Biochemist: The target is the copper chaperone PCu(A)C from Colwelliaceae.

Target sequence: MYSKNMNKLTAKNSLNSLLKMFALTFSLFYVLSSMAAQNIDVSEAYVRATIPGTKISSAYMTIANHSANDVKLVAVKGAISDRIEIHEHTMADGMMKMRQVESLLIKSHDTTVLQPSGYHLMIFNLEKPLVPEQTVKLTLIFDNKNEVELELPVQSIKKQKKKAHEHHH

Starting minibinder sequence: DDDDIIDKKYDKLIKLLKDAAKKNKKKRKQIKIVIKVVKSVKKYVKDNDDDDYDFQILMDLVVLVYPYIRNVD

Computed backbone of the complex, before any changes:
Amino acid sequence: MYSKNMNKLTAKNSLNSLLKMFALTFSLFYVLSSMAAQNIDVSEAYVRATIPGTKISSAYMTIANHSANDVKLVAVKGAISDRIEIHEHTMADGMMKMRQVESLLIKSHDTTVLQPSGYHLMIFNLEKPLVPEQTVKLTLIFDNKNEVELELPVQSIKKQKKKAHEHHH
Amino acid sequence: DDDDIIDKKYDKLIKLLKDAAKKNKKKRKQIKIVIKVVKSVKKYVKDNDDDDYDFQILMDLVVLVYPYIRNVD
């Protein structure tokens, strides 16, 4: 009598322990996946191929902030240059104007596009030219201490037509 | 008409770069190379003139050459 009841209690306890372990494993996996995804998503990232004989390039991307808080891009680092700056291209008084900004706000649940006619990255002091088919690494540094590592293809200005064709949808 | 506006912007950019080359002896050789690239991009855009990205190509080029015009460094 006790042996049958102990077997049922042991089987129930073993099942409950397996369910608790399974739920704990799923909870841990869910937490790790959420941490690995980060709340900042970067897409459409690329670096412009350098003009021969020059030491300057630019980078472009789309930054989506999926978090509940505003964040600011405050710095960009990379082994290719010791001077990477956030710039803004505006039209003022019929003239094109570029200026450095200290940070770039990405509002909560919003997207900010870095593109030639707006905000962009300027990459100065290149020791080596950037040529197509290379990739470069940049690290975006945000005011909340988050860092996003990117691998960016180097692209020629003359090959933008492929992206333009896709834009006609 | 939009092609005329873009052509005028390329020509203005080339003029600004030529003026910068006259004023900046140290960077004159680099600026002359930049002018050749700007002319090459202008020709590329005219030969492939078919869409909304002609302005973006111009702006992309301006970003790359702006430091030589404004003497930022």

Structural biologist: Every structure and binding outcome here is a computed prediction, with no measurement behind it.

Biochemist: The starting design is our template, the running best on which each trial is made. What do Q30T and Y68H do to it?

Structural biologist: They are predicted to diminish binding greatly. In the template, binder Tyr68 on helix 3 rests against target Thr54 and Ile56, while Gln30 on helix 2 only grazes target Gly53. The variant has no reliable placement, so its contacts are unknown. A smaller, more polar histidine may cover Ile56 poorly, but the two substitutions cannot be judged separately.

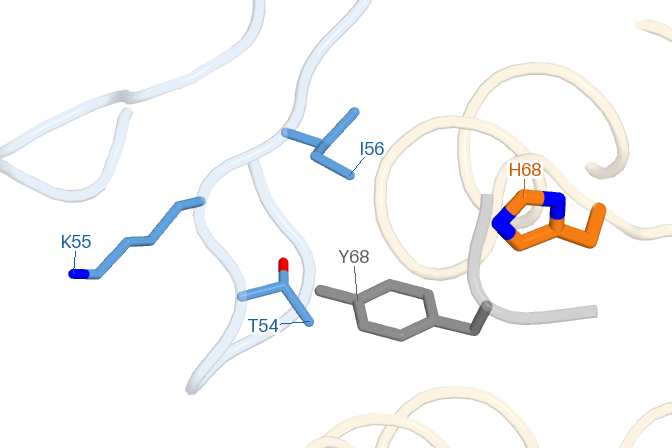
Y68H overlaid on the template's pose near target Thr54, Lys55 and Ile56, with the old side chain gray, the new one orange and target residues blue. Each close-up shows one of several predicted models, with close polar atoms joined by dashes; some don't hold up in repeat predictions, and the text doesn't count them.

Biochemist: How about D60E with D73G?

Structural biologist: That pair ranks far worse. Binder Asp60, on helix 3, forms a salt bridge with target Arg48, hydrogen-bonds to target Tyr60 and touches Pro116 and Ile157. The binder's terminal Asp73 has no steady partner. Glutamate keeps the charge but adds a methylene, which could misalign those polar contacts. That is an inference, since the variant's pose is uncertain.

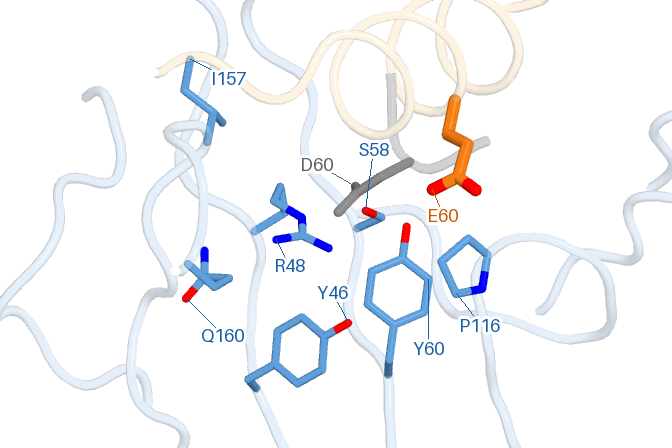
D60E among target residues including Arg48, Tyr60, Pro116 and Ile157.

Biochemist: What happens with V63P and D73M?

Structural biologist: Predicted binding is much weaker, and no dependable pose emerges. Binder Val63 sits within helix 3, against target Pro116, His120 and Met122. Proline lacks the backbone amide hydrogen that a helix relies on, making it a likelier cause than the change at the free chain end.

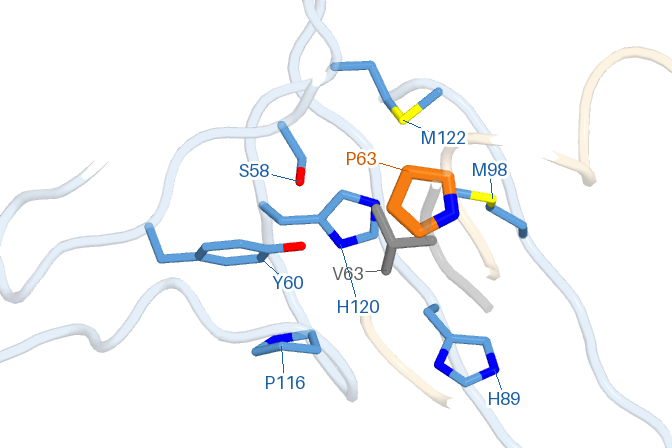
V63P with nearby target residues including Pro116, His120 and Met122.

Biochemist: And Q30R together with D50Q?

Structural biologist: Predicted binding is essentially unchanged, so the template stays. Binder Arg30 lies against target Gly53 and Thr54 and hydrogen-bonds to the Gly53 backbone. In a binder loop, Gln50 leans on target Lys161, which Asp50 hardly reached. Binder Met59 also gains target His89, and Val63 gains Met98. Added contacts alone evidently need not improve a design.

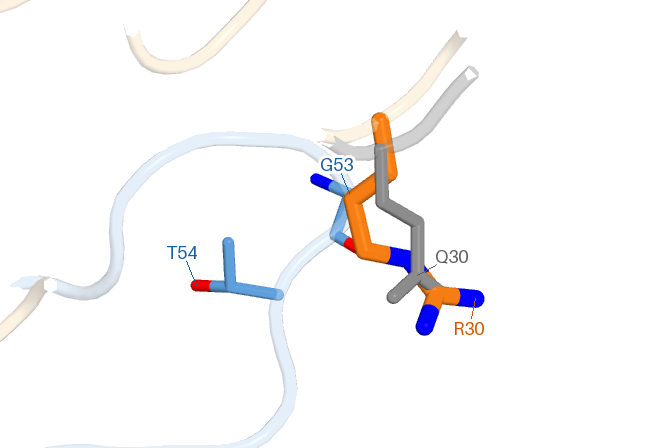
Q30R beside target Gly53 and Thr54.

Biochemist: What comes of N48E and D60M?

Structural biologist: The variant ranks far worse. Binder Met60 still touches target Arg48 and Ile157, but the salt bridge and the hydrogen bond to target Tyr60 are gone. Binder loop residue Asn48 had a backbone hydrogen bond with target Lys161, which Glu48 only brushes. The binder shifts, and its Leu61, Leu64 and Pro67 lose Ile157, Arg48 and Met122, respectively. The lost polar bonds may have helped position it.

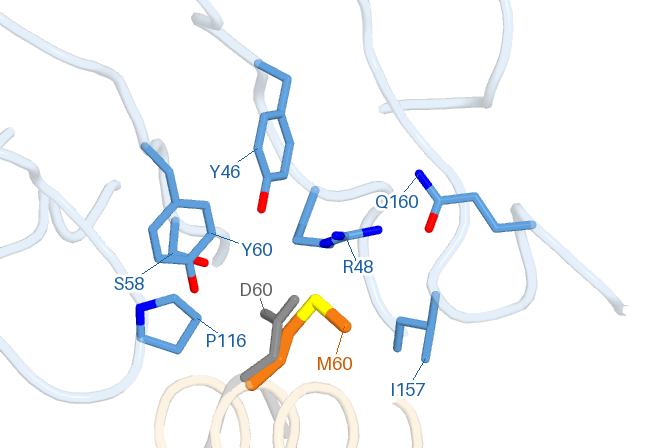
D60M near target Arg48, Tyr60, Pro116 and Ile157.

Biochemist: Suppose N48E comes with D60L instead.

Structural biologist: Predicted binding is again far weaker, this time without a trustworthy pose. Leucine branches like aspartate but cannot pair with the charge of target Arg48. That fits a need for aspartate at binder position 60, although N48E accompanies both hydrophobic replacements and may share the blame.

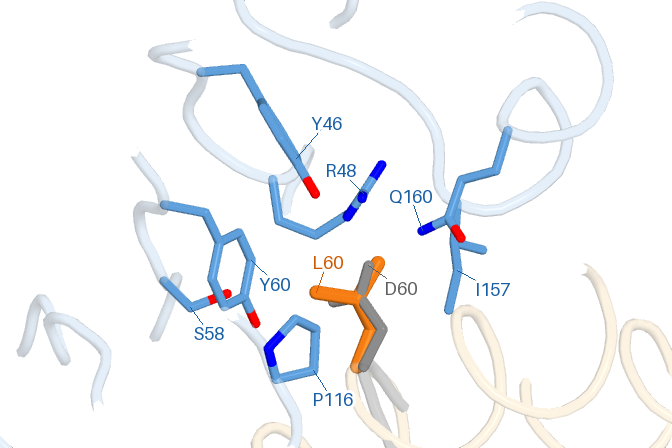
D60L overlaid on the template's pose near target Arg48, Tyr60 and Ile157.

Biochemist: What does V62I do alone?

Structural biologist: It ranks about the same and is not kept. Binder Val62, on helix 3, contacts target His89 and Met96. Ile62 retains only Met96, and binder Asp60 stops packing against target Tyr60. The site seems to tolerate a slightly larger branched side chain without profiting from it.

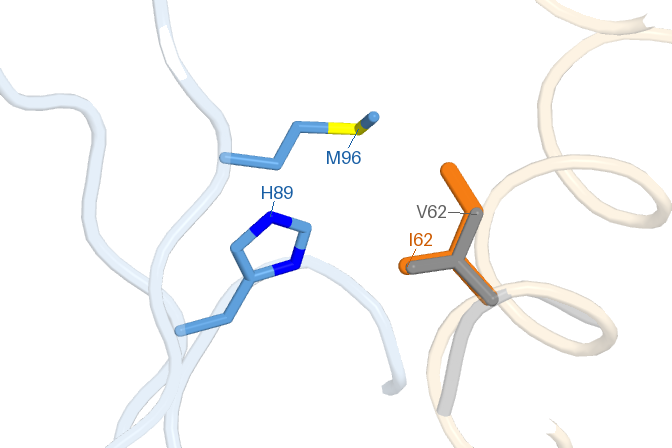
V62I beside target His89 and Met96.

Biochemist: How does the trial with Q30F and D51E turn out?

Structural biologist: It is predicted to diminish binding sharply. Binder Gln30 hardly meets target Gly53, Asp51 on helix 3 has no steady contact, and the variant cannot be placed with confidence. The contacts do not explain this result.

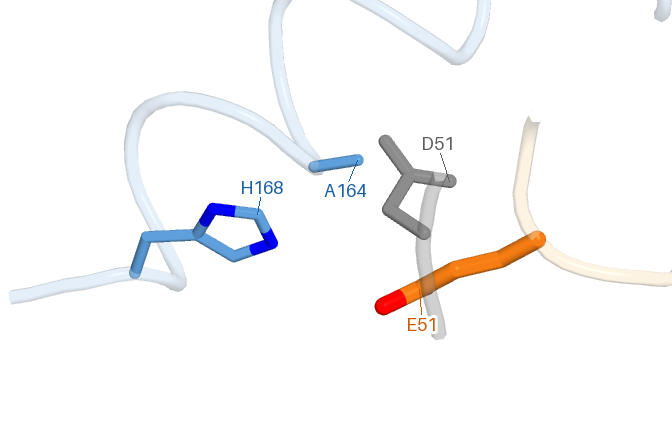
D51E overlaid on the template's pose, with target Ala164 and His168.

Biochemist: What about D60E paired with L61W?

Structural biologist: This ranks far worse, with no reliable pose. Binder Leu61, on helix 3, shares target Ile157 with Asp60. Tryptophan might crowd that spot, or glutamate might disturb the pairing with target Arg48. Both trials containing D60E fare badly, suggesting that charge alone is insufficient, though neither isolates it.

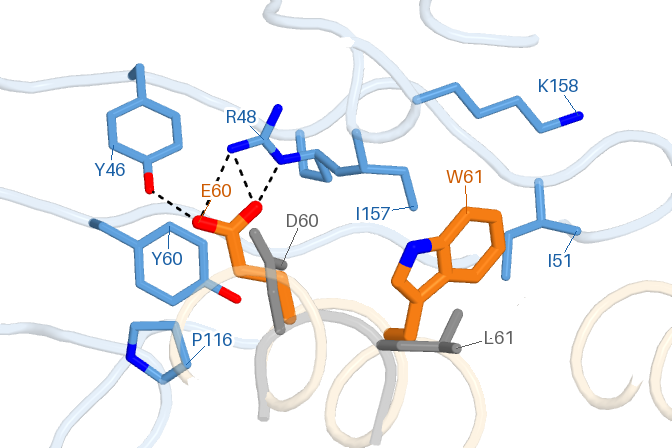
D60E and L61W near target Arg48, Ile51, Tyr60 and Ile157.

Biochemist: And Q30E with D73M?

Structural biologist: Together they are predicted to boost binding, and both enter the template. Binder Glu30 settles against target Gly53 and Thr54, where glutamine made only glancing contact with Gly53. Met73 reaches target Met95, giving the previously unengaged tail a hydrophobic partner. Either could supply the gain. Since D73M is acceptable here, proline looks more responsible for the earlier loss with V63P and D73M.

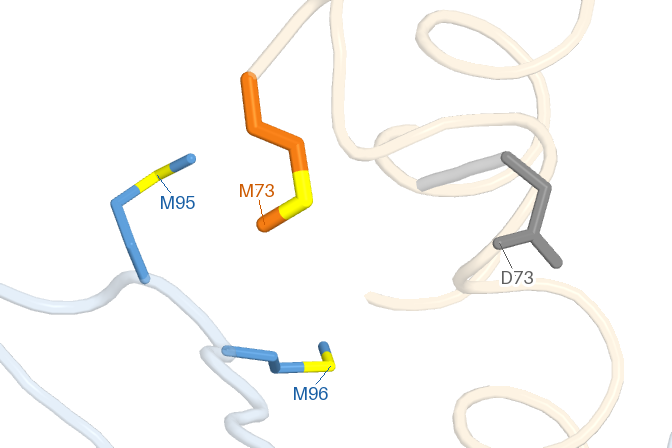
D73M near target Met95 and Met96, with the old binder overlaid on the new pose.

Biochemist: On this template, what does V63P do by itself?

Structural biologist: Predicted binding becomes much weaker. Binder Val63 nestles among target Met98, Pro116, His120 and Met122, whereas Pro63 keeps only Met98. The pose shifts, separating binder Tyr44 from target Lys158, Tyr53 from Lys159 and Met59 from Pro116. Here proline alone accounts for the loss, plausibly by distorting helix 3 as well as giving up valine's packing.

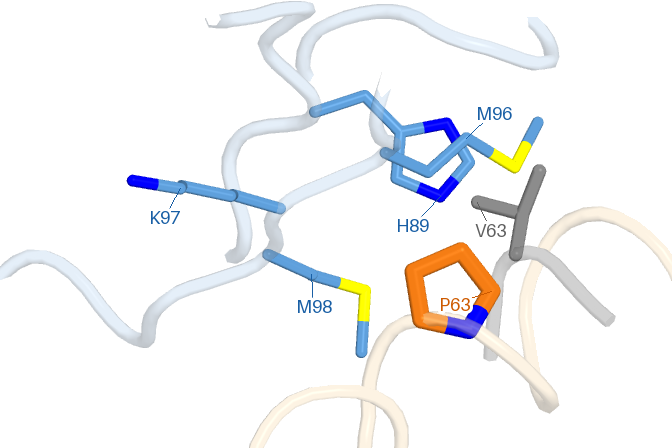
V63P near target His89, Met96, Lys97 and Met98, with the old binder overlaid on the new pose.

Biochemist: How does V41Y fare?

Structural biologist: It ranks better and joins the template. Binder Val41, on helix 2, scarcely reaches target Ile157 and Lys158, while Tyr41 lies against both. The ring probably bridges a gap to the isoleucine and the hydrocarbon stretch of the lysine. The gain comes even though binder Ser40 loses its hydrogen bond to Lys158, Met59 loses target Pro116, and Asp60 loses its packing against target Arg48.

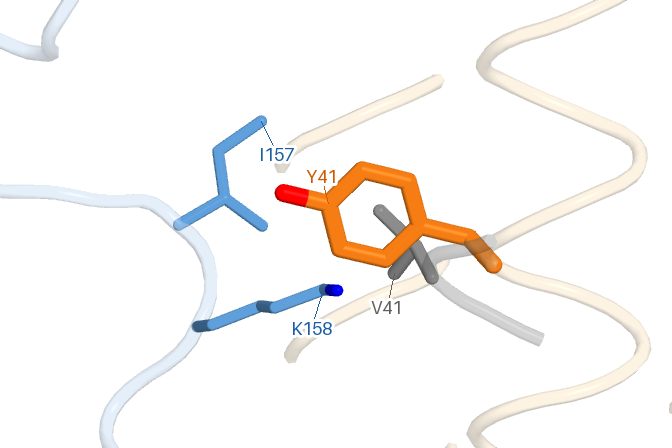
V41Y beside target Ile157 and Lys158.

Biochemist: What follows from Y41W and F55L?

Structural biologist: Much weaker predicted binding. Binder Trp41 holds target Ile157 but loses Lys158, and the pose shifts. Position 55, on binder helix 3, has no steady target contact with either side chain. The bulkier indole may fit poorly, although F55L could also alter the binder's own packing.

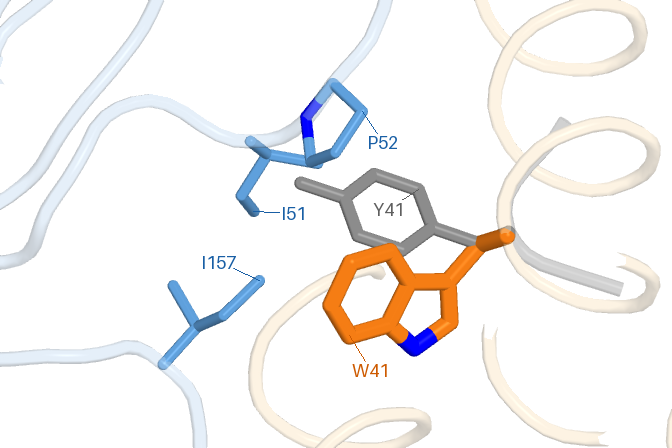
Y41W near target Ile51, Pro52 and Ile157, with the old binder overlaid on the new pose.

Biochemist: What about D4E combined with V63P?

Structural biologist: The combination ranks far worse. Binder position 4, on helix 1, makes no lasting target contact before or after. The binder adopts a different pose, with Pro63 against target His89, Met96 and Met98, having left valine's partners Pro116, His120 and Met122. This agrees with the effect of proline alone.

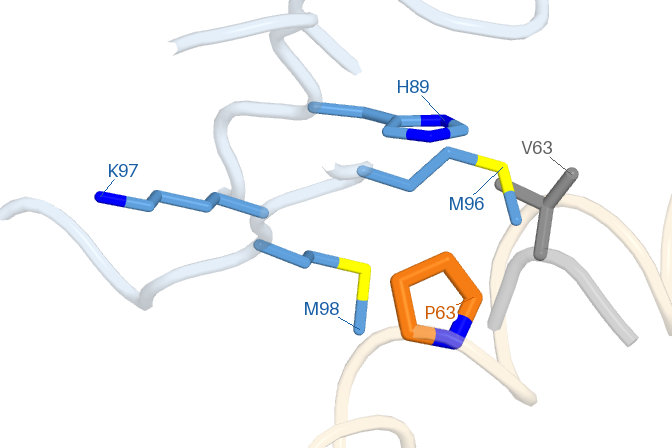
V63P with target His89, Met96, Lys97 and Met98, the old binder overlaid on the new pose.

Biochemist: And M59V with Y68Q?

Structural biologist: These are predicted to diminish binding greatly. On the template's helix 3, Met59 contacts target Met96, and Tyr68 covers Thr54 and Ile56. Both replacements are smaller and may leave those surfaces uncovered, but there is no credible pose to check. As with Y68H, a second substitution clouds the tyrosine's role.

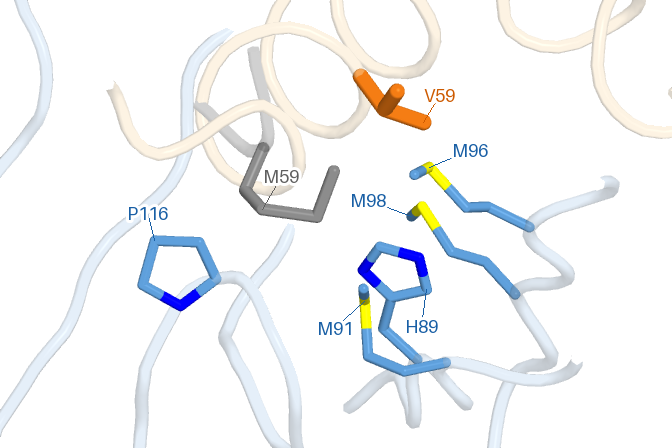
M59V overlaid on the template's pose near target His89, Met91, Met96 and Met98.

Biochemist: How do L16I and V63Y compare with the template?

Structural biologist: They rank far worse, and the variant's placement is uncertain. Binder Leu16, on helix 1, has no steady target contact. Tyrosine may be too large for the space Val63 occupies among target Met98, Pro116, His120 and Met122, though an effect of L16I on the fold remains possible.

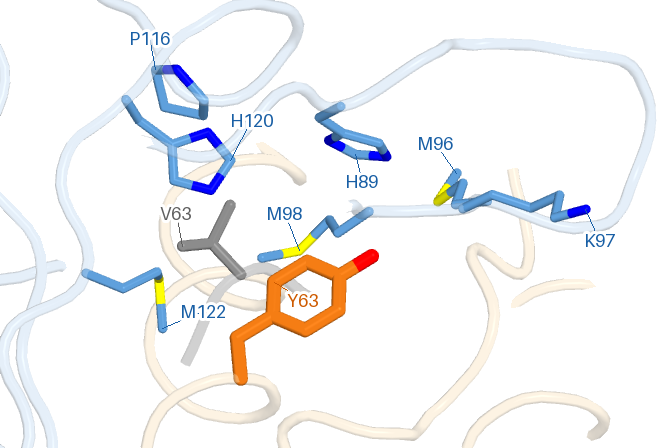
V63Y overlaid on the template's pose near target Met98, Pro116, His120 and Met122.

Biochemist: What do E30Y and M73Y give?

Structural biologist: Predicted binding is far weaker. In the current template, Glu30 contacts target Thr54 and Met73 contacts Met95. Binder Tyr30 lies on Gly53 instead, Tyr73 only skims Met95, and binder Tyr66 loses target Lys97. Rigid rings may adapt to these sites less well than flexible chains, but their separate effects are unknown.

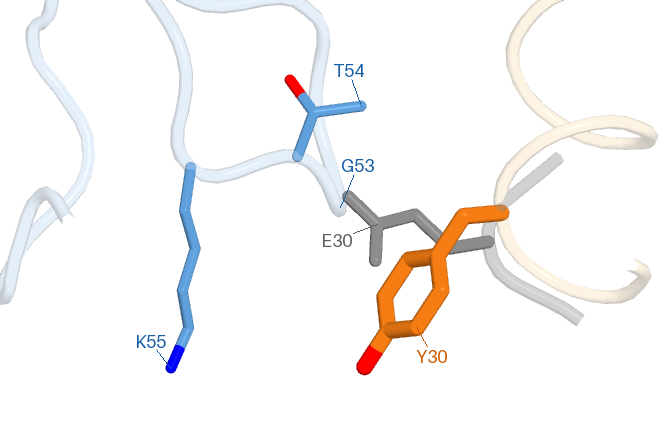
E30Y beside target Gly53, Thr54 and Lys55.

Biochemist: What happens with D11N and I33S?

Structural biologist: Predicted binding is stronger, and both substitutions are kept. Binder Ile33, on helix 2, only brushes target Pro52, whereas Ser33 hydrogen-bonds to its backbone. A small hydroxyl group suits an accessible loop carbonyl. Position 11, on binder helix 1, has no steady contact either way, so serine is the likelier contributor, though it is not tested alone.

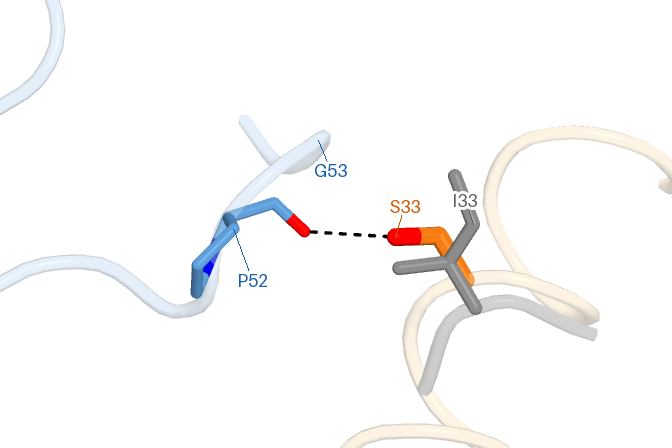
I33S beside target Pro52 and Gly53.

Biochemist: Which design is best overall?

Structural biologist: The one carrying D11N, Q30E, I33S, V41Y and D73M. It ranks far better than the start, and its interface is predicted with confidence.

Final sequence: DDDDIIDKKYNKLIKLLKDAAKKNKKKRKEIKSVIKVVKSYKKYVKDNDDDDYDFQILMDLVVLVYPYIRNVM

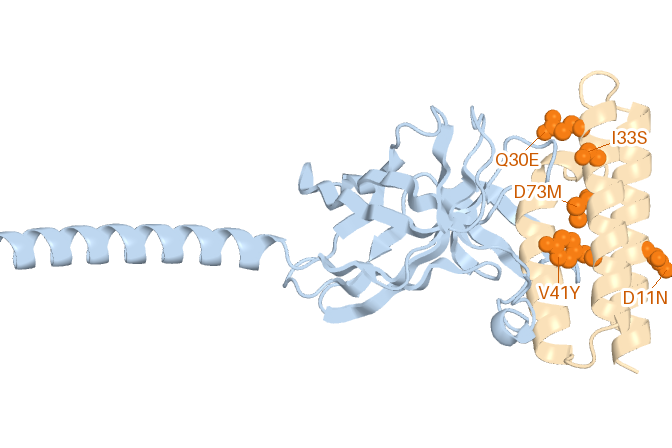
The whole final complex, with the target pale blue, the binder pale orange and side chains that differ from the start as orange spheres.

Biochemist: So what does this target want from a binder?

Structural biologist: The predictions favor an intact helix 3 carrying most of the interface. They favor aspartate at binder position 60, paired with target Arg48, and a compact valine at 63, among target Met98, Pro116, His120 and Met122. Hydrophobic side chains surround these: binder Ile57 and Leu61 on target Ile157, Met59 and Val62 on target Met96, Leu64 on target Ile51, and Pro67 on target Ile56, Met122 and Phe124. Binder Tyr66 hydrogen-bonds to the backbone of target Met98, and Tyr68 covers target Thr54 and Ile56.

On helix 2, the clearest preference is tyrosine at 41, against target Ile157 and Lys158, the only gain traced to a single substitution. With less certainty, the predictions favor serine at 33 for the backbone of target Pro52, glutamate at 30 beside target Thr54, and a terminal methionine at 73 for target Met95.

The firmest thing to avoid is proline at 63. Trials with paired substitutions also argue against replacing binder Asp60 or Tyr68, and against tyrosine at 63 or 73, tryptophan at 41 or 61, and aromatic rings at 30.